The target is a DNA-binding helix-turn-helix protein from Bifidobacterium. The site is a largely helical, positively charged surface that takes in the N-terminal helix and the loop following it.

Target sequence: MMMIQNLRKLMRANHVKQRELASVLGVSEQAVSDKFHGRTNFTLRDLSRIADYFDVSLDYLTGRSDYAKPLEVA

The binder is a nanobody, numbered sequentially along its chain, and it starts as: QLQLQESGPGLVKPSETLSLTCTVSGGSISTRGLAWGWIRQPPGKGLEWIGDIQDSGITLYNPSLENRVTISVDTSKNQFSLKLSSVTAADTAVYYCARYDLSKDFDIDSAVRGQGTLVTVSS

Computed backbone of the complex, before any changes:
Amino acid sequence: MMMIQNLRKLMRANHVKQRELASVLGVSEQAVSDKFHGRTNFTLRDLSRIADYFDVSLDYLTGRSDYAKPLEVA
Amino acid sequence: QLQLQESGPGLVKPSETLSLTCTVSGGSISTRGLAWGWIRQPPGKGLEWIGDIQDSGITLYNPSLENRVTISVDTSKNQFSLKLSSVTAADTAVYYCARYDLSKDFDIDSAVRGQGTLVTVSS
């Protein structure tokens, strides 16, 4: 859920078309559409390629807190 | 015939809030699967996505603007609005209201846009 919204934000902010995302993932445009509508899943390989393409962390892409630091050991 | 019409002041002073309204006719802002938002084009530059609000109420904002932007909907008037705070000369642009179909392409060029309205930020 949150991952799809973050991906939409990244595509709009960076002027990335669905055809370009299909090329990034090595799949057809229909396959990208199927992933966005939940008919098929994004694989870990898909997410890695998306994160690399947009230069963001997997935590950001998947909607986990981006800048939360691990607890420091006292 | 879906129509989007921008309205609001054409001149805004630096540090103030830019406020625009989009009136939707020939369709309902509450239609499922759509998102409503704003795009701008600074003079001599390309289009810049500002943000949109989905039928679910989820808002997405361009990370470069998100600290200064608010998009809201008034379903009773079939309108949605933009507020961009703390403006500078860099915010001078033609502002377009926009509609996205969430079932289709996600890119900025897929939006149905209004005619646009020039907003100048100047003393």

Every structure here, and every gain or loss in binding, is a computed estimate rather than a measurement.

In the starting model, target Arg12 forms a salt bridge with binder Asp52 and lies against Trp49 and Tyr100. The binder's Gln54, Ile58 and Leu60, in CDR2, gather around target Gln5, while the backbone of framework Leu47 hydrogen-bonds to target His15. In CDR3, Phe106 rests on target Arg8, Met11 and Phe36, and Asp109 pairs with target Lys17. Each round alters the template, meaning the best design so far, and substitutions carry forward only if they improve on it.

Round 1 makes Q54D and D107S, and predicted affinity falls. In the template, binder Gln54 hydrogen-bonds to target Gln5 and Asp107 lies against target Lys17. Both replacements are shorter and may fall short of those partners, but the variant has no reliable pose in which to check.

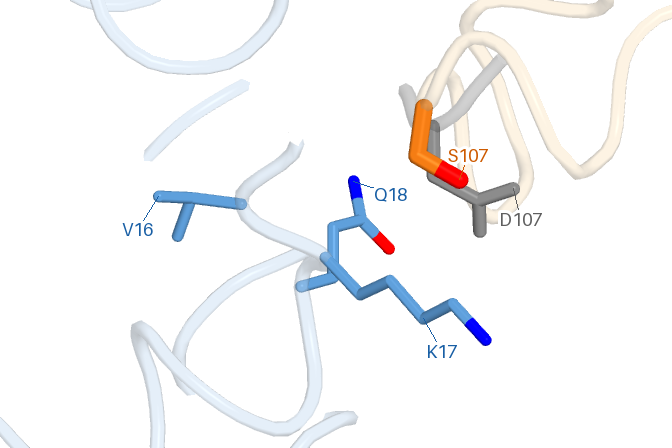
D107S beside target Val16, Lys17 and Gln18, with the old side chain gray, the new one orange and target residues blue. These views use one predicted model apiece and draw its polar contacts as dashes; a bond that most other predictions lack is treated as absent in the text.

With D52Y and D105Y in round 2, computed binding goes down. Binder Asp52 supplies the salt bridge to target Arg12, and Asp105 touches target Gln18. The tyrosines cannot be placed with confidence, though trading carboxylates for bulky neutral rings plausibly suits this basic surface poorly.

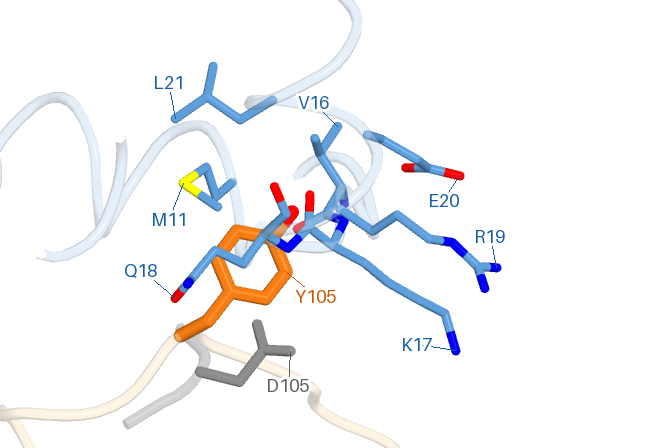
D105Y near target Lys17, Gln18 and Arg19, with the variant laid onto the template's pose.

Round 3 tries D52N alone, which comes out behind in the prediction. Asparagine keeps the shape of aspartate but gives up the charge that pairs with target Arg12. The resulting pose is uncertain, but so conservative a change suggests that the charge itself matters.

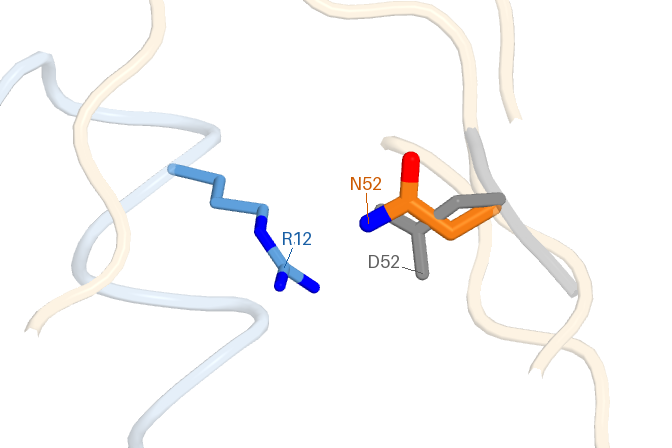
D52N and target Arg12, with the variant superimposed on the template's pose.

D107Q, in round 4, is expected to give a weaker binder. A longer, neutral amide replaces the CDR3 carboxylate beside target Lys17, and the model finds no convincing arrangement. Lost attraction to the lysine is a reasonable guess, and would also fit the earlier serine.

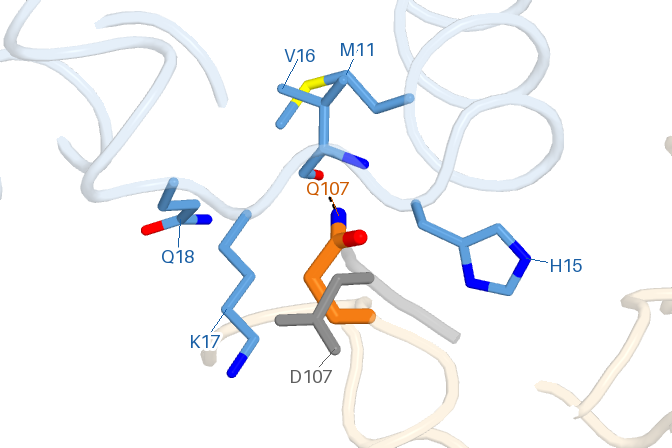
D107Q alongside target His15, Val16, Lys17 and Gln18.

Round 5 pairs L60F with F106E, and predicted affinity drops. Binder Leu60 ordinarily touches target Gln5, while Phe106 covers target Met11 and Phe36. A charge may be costly beside those nonpolar groups, or the new ring may crowd CDR2; without a trustworthy pose, both remain possible.

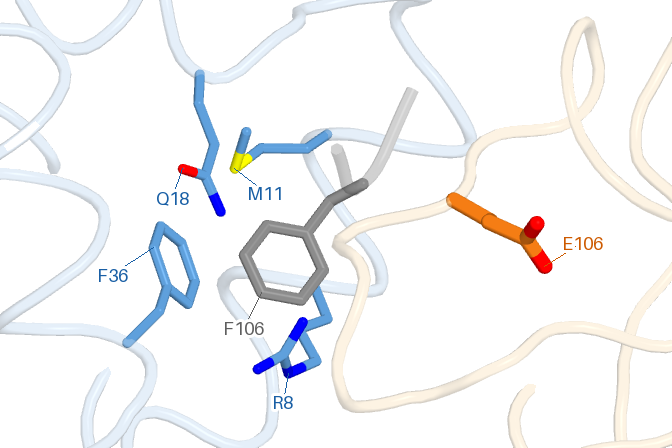
F106E among target Arg8, Met11, Gln18 and Phe36.

Round 6 brings Y100F and F106Q, and predicted affinity rises sharply. Binder Phe100 lies against target Arg12 as the tyrosine did. Gln106 keeps the contacts with target Met11 and Phe36 and the backbone hydrogen bond to Arg12, and adds hydrogen bonds to Arg8 and Gln18. Glutamine seems to suit this mixed pocket, offering methylenes to its nonpolar part and an amide to its polar part.

Elsewhere, binder Ser103 gains a backbone hydrogen bond to target Gln18, and binder Asp52 and Leu60 settle against target Arg12 and Arg8, respectively. This round alone cannot divide the credit between the substitutions, and both enter the template.

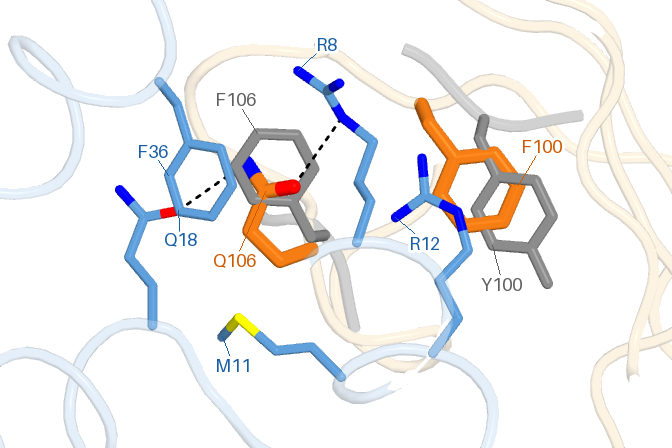
Y100F and F106Q with target Arg8, Met11, Arg12, Gln18 and Phe36.

In round 7, D105N and D107P send computed binding far down. In the new template, binder Asp105 makes a backbone hydrogen bond to target Arg12, and Asp107 a salt bridge to target Lys17. The variant, which has no dependable pose, removes both charges, and proline may also force CDR3 out of shape.

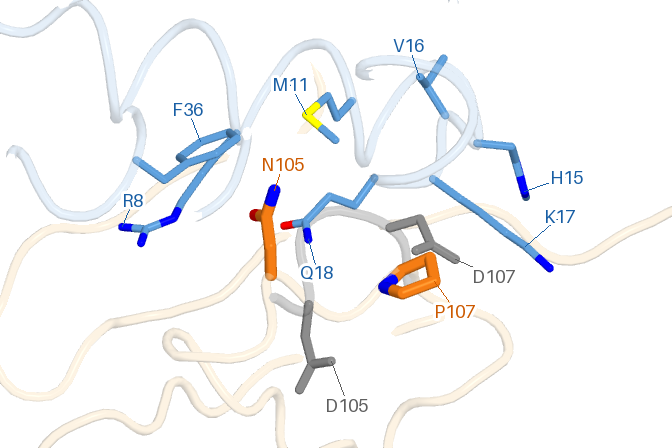
D105N and D107P near target Met11, His15, Lys17 and Gln18.

Round 8, with Q54A and I108V, comes out far behind in the prediction. Alanine cannot reproduce the side-chain hydrogen bonding of Gln54, which engages target Gln5, and valine offers less surface than Ile108 to target Arg12 and His15. Either trim could be responsible, and the modelled complex is too uncertain to tell.

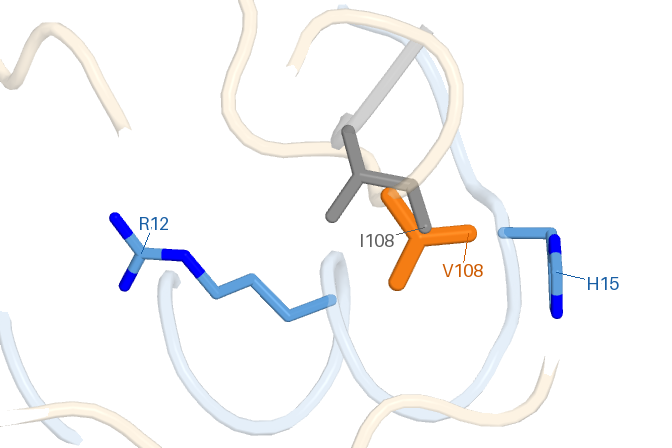
I108V with target Arg12 and His15.

Round 9 combines S103D with Q106F, and predicted affinity falls. Binder Asp103 hydrogen-bonds to target His37, but the serine's backbone bonds to target Gln18 and Ser33 are gone. Phe106 occupies the pocket without glutamine's hydrogen bonds to target Arg8 and Gln18. The new bond apparently does not repay these losses.

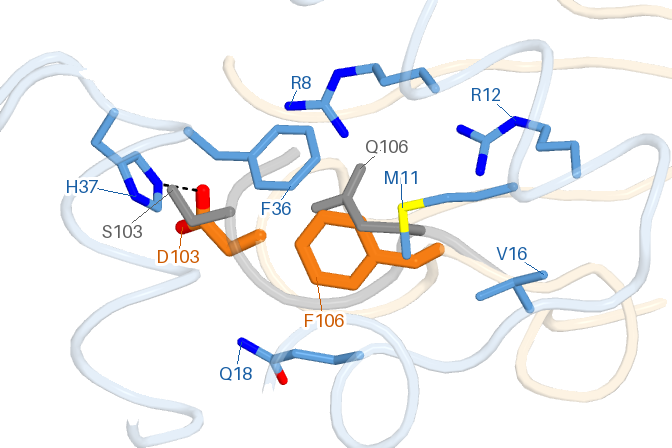
S103D and Q106F amid target Arg8, Met11, Gln18, Phe36 and His37.

The round 10 variant, Q106L with I108L, is expected to be a much weaker binder. Leu108 keeps isoleucine's contacts with target Arg12 and His15. Leu106 touches target Met11, Gln18 and Phe36 but makes no hydrogen bonds. Backbone bonds from binder Leu47 to target His15 and from binder Ser103 to target Gln18 also disappear, suggesting that nonpolar contact alone seats the nanobody less well.

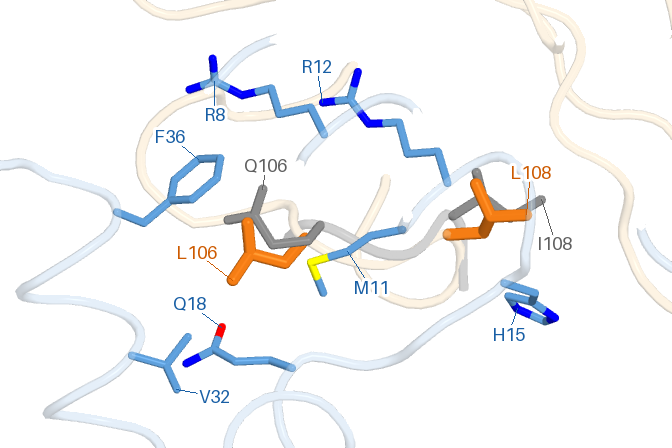
Q106L and I108L with target Met11, Arg12, His15, Gln18 and Phe36.

Round 11 makes L60I, and computed binding goes up. This CDR2 side chain shifts from target Gln5 and Arg8 to Arg8 and Lys9. Binder Pro63 loses its contact with that lysine, and Asp52 sits less snugly on target Arg12 while keeping the salt bridge. Isoleucine's branching may fit the aliphatic stems along the helix better, though the contacts do not clearly explain the gain. Ile60 joins the template.

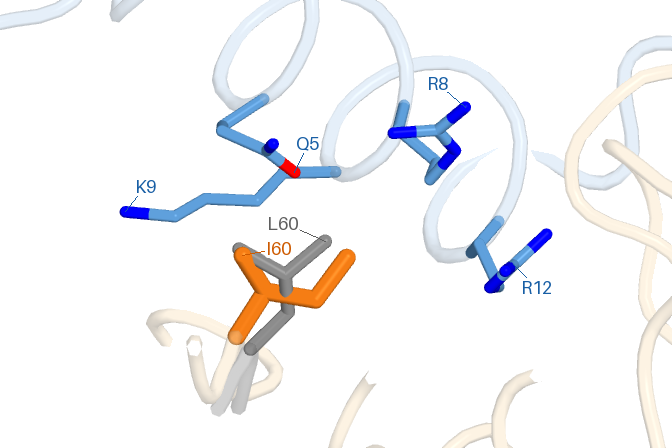
L60I against target Gln5, Arg8, Lys9 and Arg12.

With F100Y in round 12, predicted affinity falls. Either ring lies against target Arg12, so the contacts offer no explanation; perhaps the hydroxyl sheds water without finding a partner. This isolated reversal does show that Phe100 contributes to the prediction in its own right.

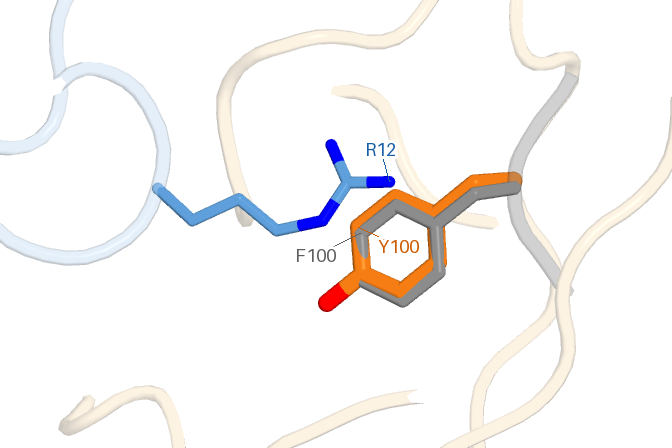
F100Y next to target Arg12.

Round 13 takes F100Y together with Q106K, and computed binding drops steeply. No credible pose emerges. Beyond the cost of the tyrosine, lysine would put a positive charge where Gln106 hydrogen-bonds to target Arg8, probably replacing attraction with repulsion.

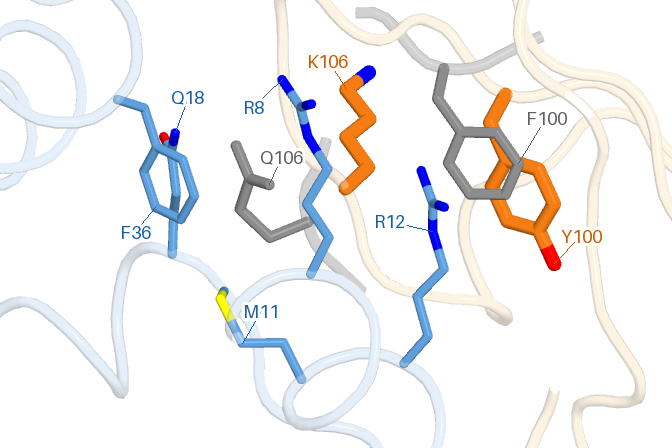
F100Y and Q106K around target Arg8, Met11, Arg12, Gln18 and Phe36.

L102F and S103R, in round 14, come out far behind in the prediction. Binder Leu102 holds target Arg8 by packing and a backbone hydrogen bond, whereas Phe102 leans on target Arg12. Arg103 bonds through backbone to target His37 in place of Gln18 and Ser33, and binder Asp105 loses its bond to Arg12. New links from binder Glu66 to target Lys9 and binder Lys104 to target Gln18 do not compensate. The larger side chains appear to displace the loop.

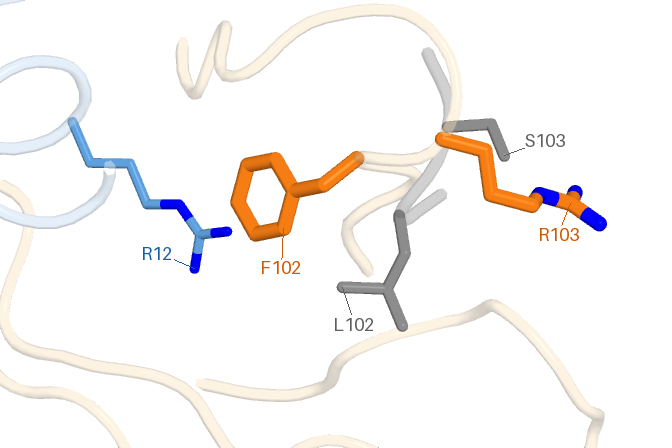
L102F and S103R with target Arg12, the old binder laid onto the new pose.

Round 15 introduces K104Y and D109K, and predicted affinity falls a long way. Binder Lys104 only grazes target Gln18 and Ser33, and the tyrosine rests on Ser33. Lys109 finds no lasting partner, and target Lys17 loses its salt bridges to both binder positions 107 and 109, although Asp52 regains its packing on target Arg12. The charge reversal is the likelier cause, but it is not tested alone.

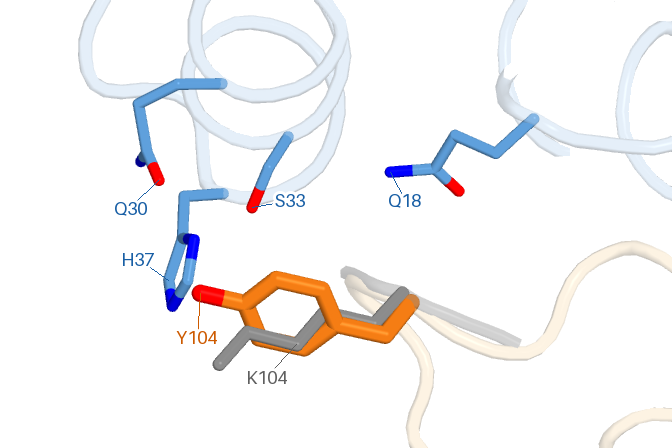
K104Y near target Gln18, Gln30, Ser33 and His37.

In round 16, Q106F and D107N give what is expected to be a far weaker binder. Asn107 still touches target His15 and Lys17 but cannot form the salt bridge. Phe106 lacks the amide's hydrogen bonds, and binder Ser103 lets go of target Gln18 and Ser33. Added packing by binder Asp52 and Pro63 seems a poor exchange for these polar links.

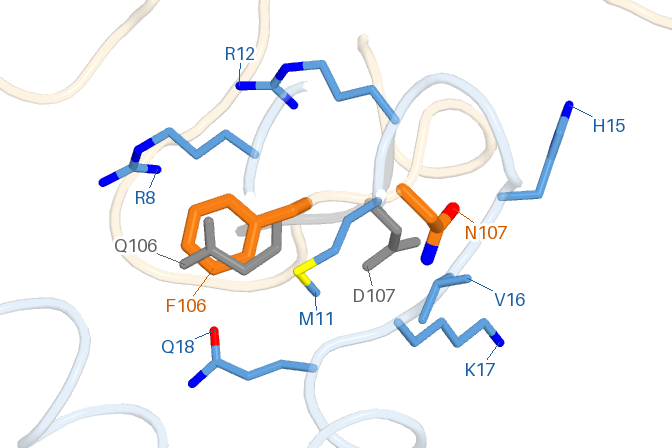
Q106F and D107N with target Arg8, Met11, His15, Lys17 and Gln18.

Round 17 makes D105N and Q106Y, and computed binding goes down sharply. Asn105 preserves the backbone hydrogen bond to target Arg12. Tyr106 lies on target Met11, Gln18 and Phe36, but its hydroxyl does not take over glutamine's bonds. Binder Ser103 again loses target Gln18 and Ser33, hinting that a ring at 106 unsettles the neighbouring backbone.

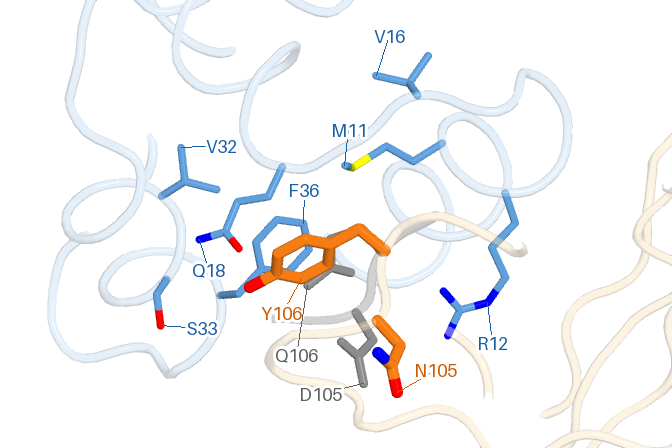
D105N and Q106Y beside target Met11, Arg12, Gln18, Ser33 and Phe36.

D105R alone, in round 18, lowers predicted affinity greatly. The arginine touches target Gln18, and the backbone bond to target Arg12 is lost. So are those from binder Leu102 to target Arg8 and from binder Ser103 to target Gln18 and Ser33, despite new packing by binder Asn62, Pro63 and Gln106. A long cation facing a basic surface probably pushes this stretch of CDR3 out of register.

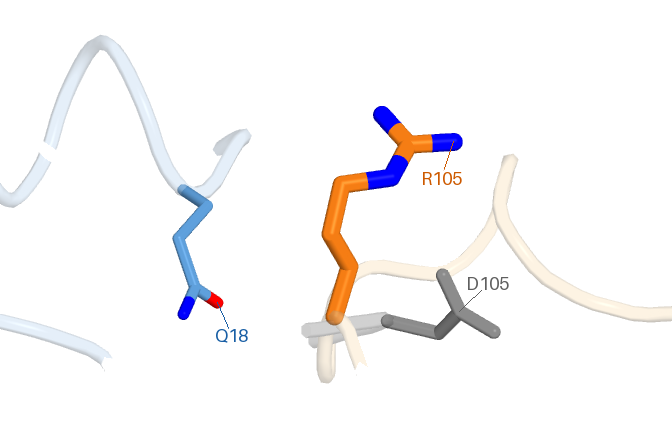
D105R with target Gln18.

Round 19 tests Q106F by itself, and it comes out far behind in the prediction. The ring contacts target Arg8, Met11, Gln18 and Phe36, the backbone bond to Arg12 survives, and binder Pro63 and Glu66 pick up target Lys9. Missing are glutamine's hydrogen bonds to target Arg8 and Gln18, along with the backbone bonds of binder Ser103. Here the loss belongs to position 106, whose amide seems both to engage the target and to help seat the loop.

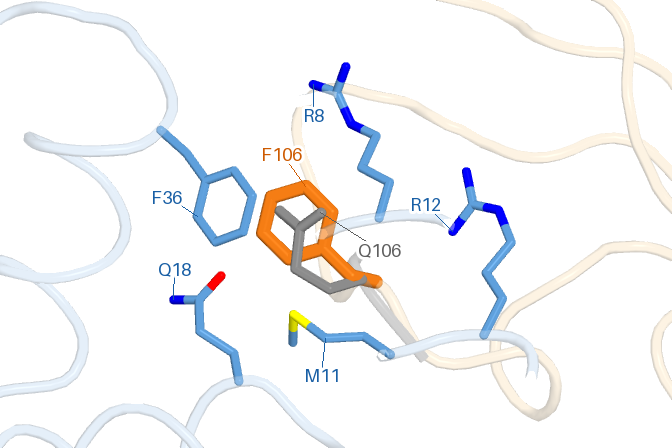
Q106F among target Arg8, Met11, Arg12, Gln18 and Phe36.

The best design overall is the round 11 template, carrying L60I, Y100F and F106Q. It is predicted to bind far more strongly than the starting nanobody, and its interface is modelled with confidence.

Its sequence is: QLQLQESGPGLVKPSETLSLTCTVSGGSISTRGLAWGWIRQPPGKGLEWIGDIQDSGITIYNPSLENRVTISVDTSKNQFSLKLSSVTAADTAVYYCARFDLSKDQDIDSAVRGQGTLVTVSS

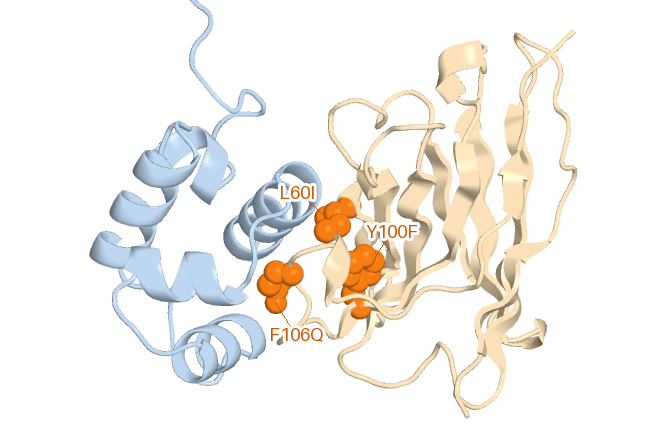
The whole final complex, with the target pale blue, the binder pale orange and the L60I, Y100F and F106Q side chains as orange spheres.

Against this target, the predictions favor a binder that meets positive charge with carboxylates and holds CDR3 in place with hydrogen bonds. The clearest preference is for glutamine at binder position 106, covering target Met11 and Phe36 while bonding to Arg8 and Gln18. Target Arg12 is best served by binder Asp52 and a plain phenyl ring at 100, and target Arg8 and Lys9 by isoleucine at 60. Acidic side chains at binder 107 and 109 suit target Lys17, though the evidence for 109 comes from a paired substitution. Binder Leu102, Ser103 and Asp105 provide backbone hydrogen bonds worth preserving, while the framework contacts of Leu47 and Trp49 remain untested.

The predictions argue against neutralizing or reversing the binder's interface acids, against aromatic, purely aliphatic or charged residues at 106, and against enlarging 102 and 103 together. Extra packing is not favored when it comes at the expense of the loop's hydrogen bonds.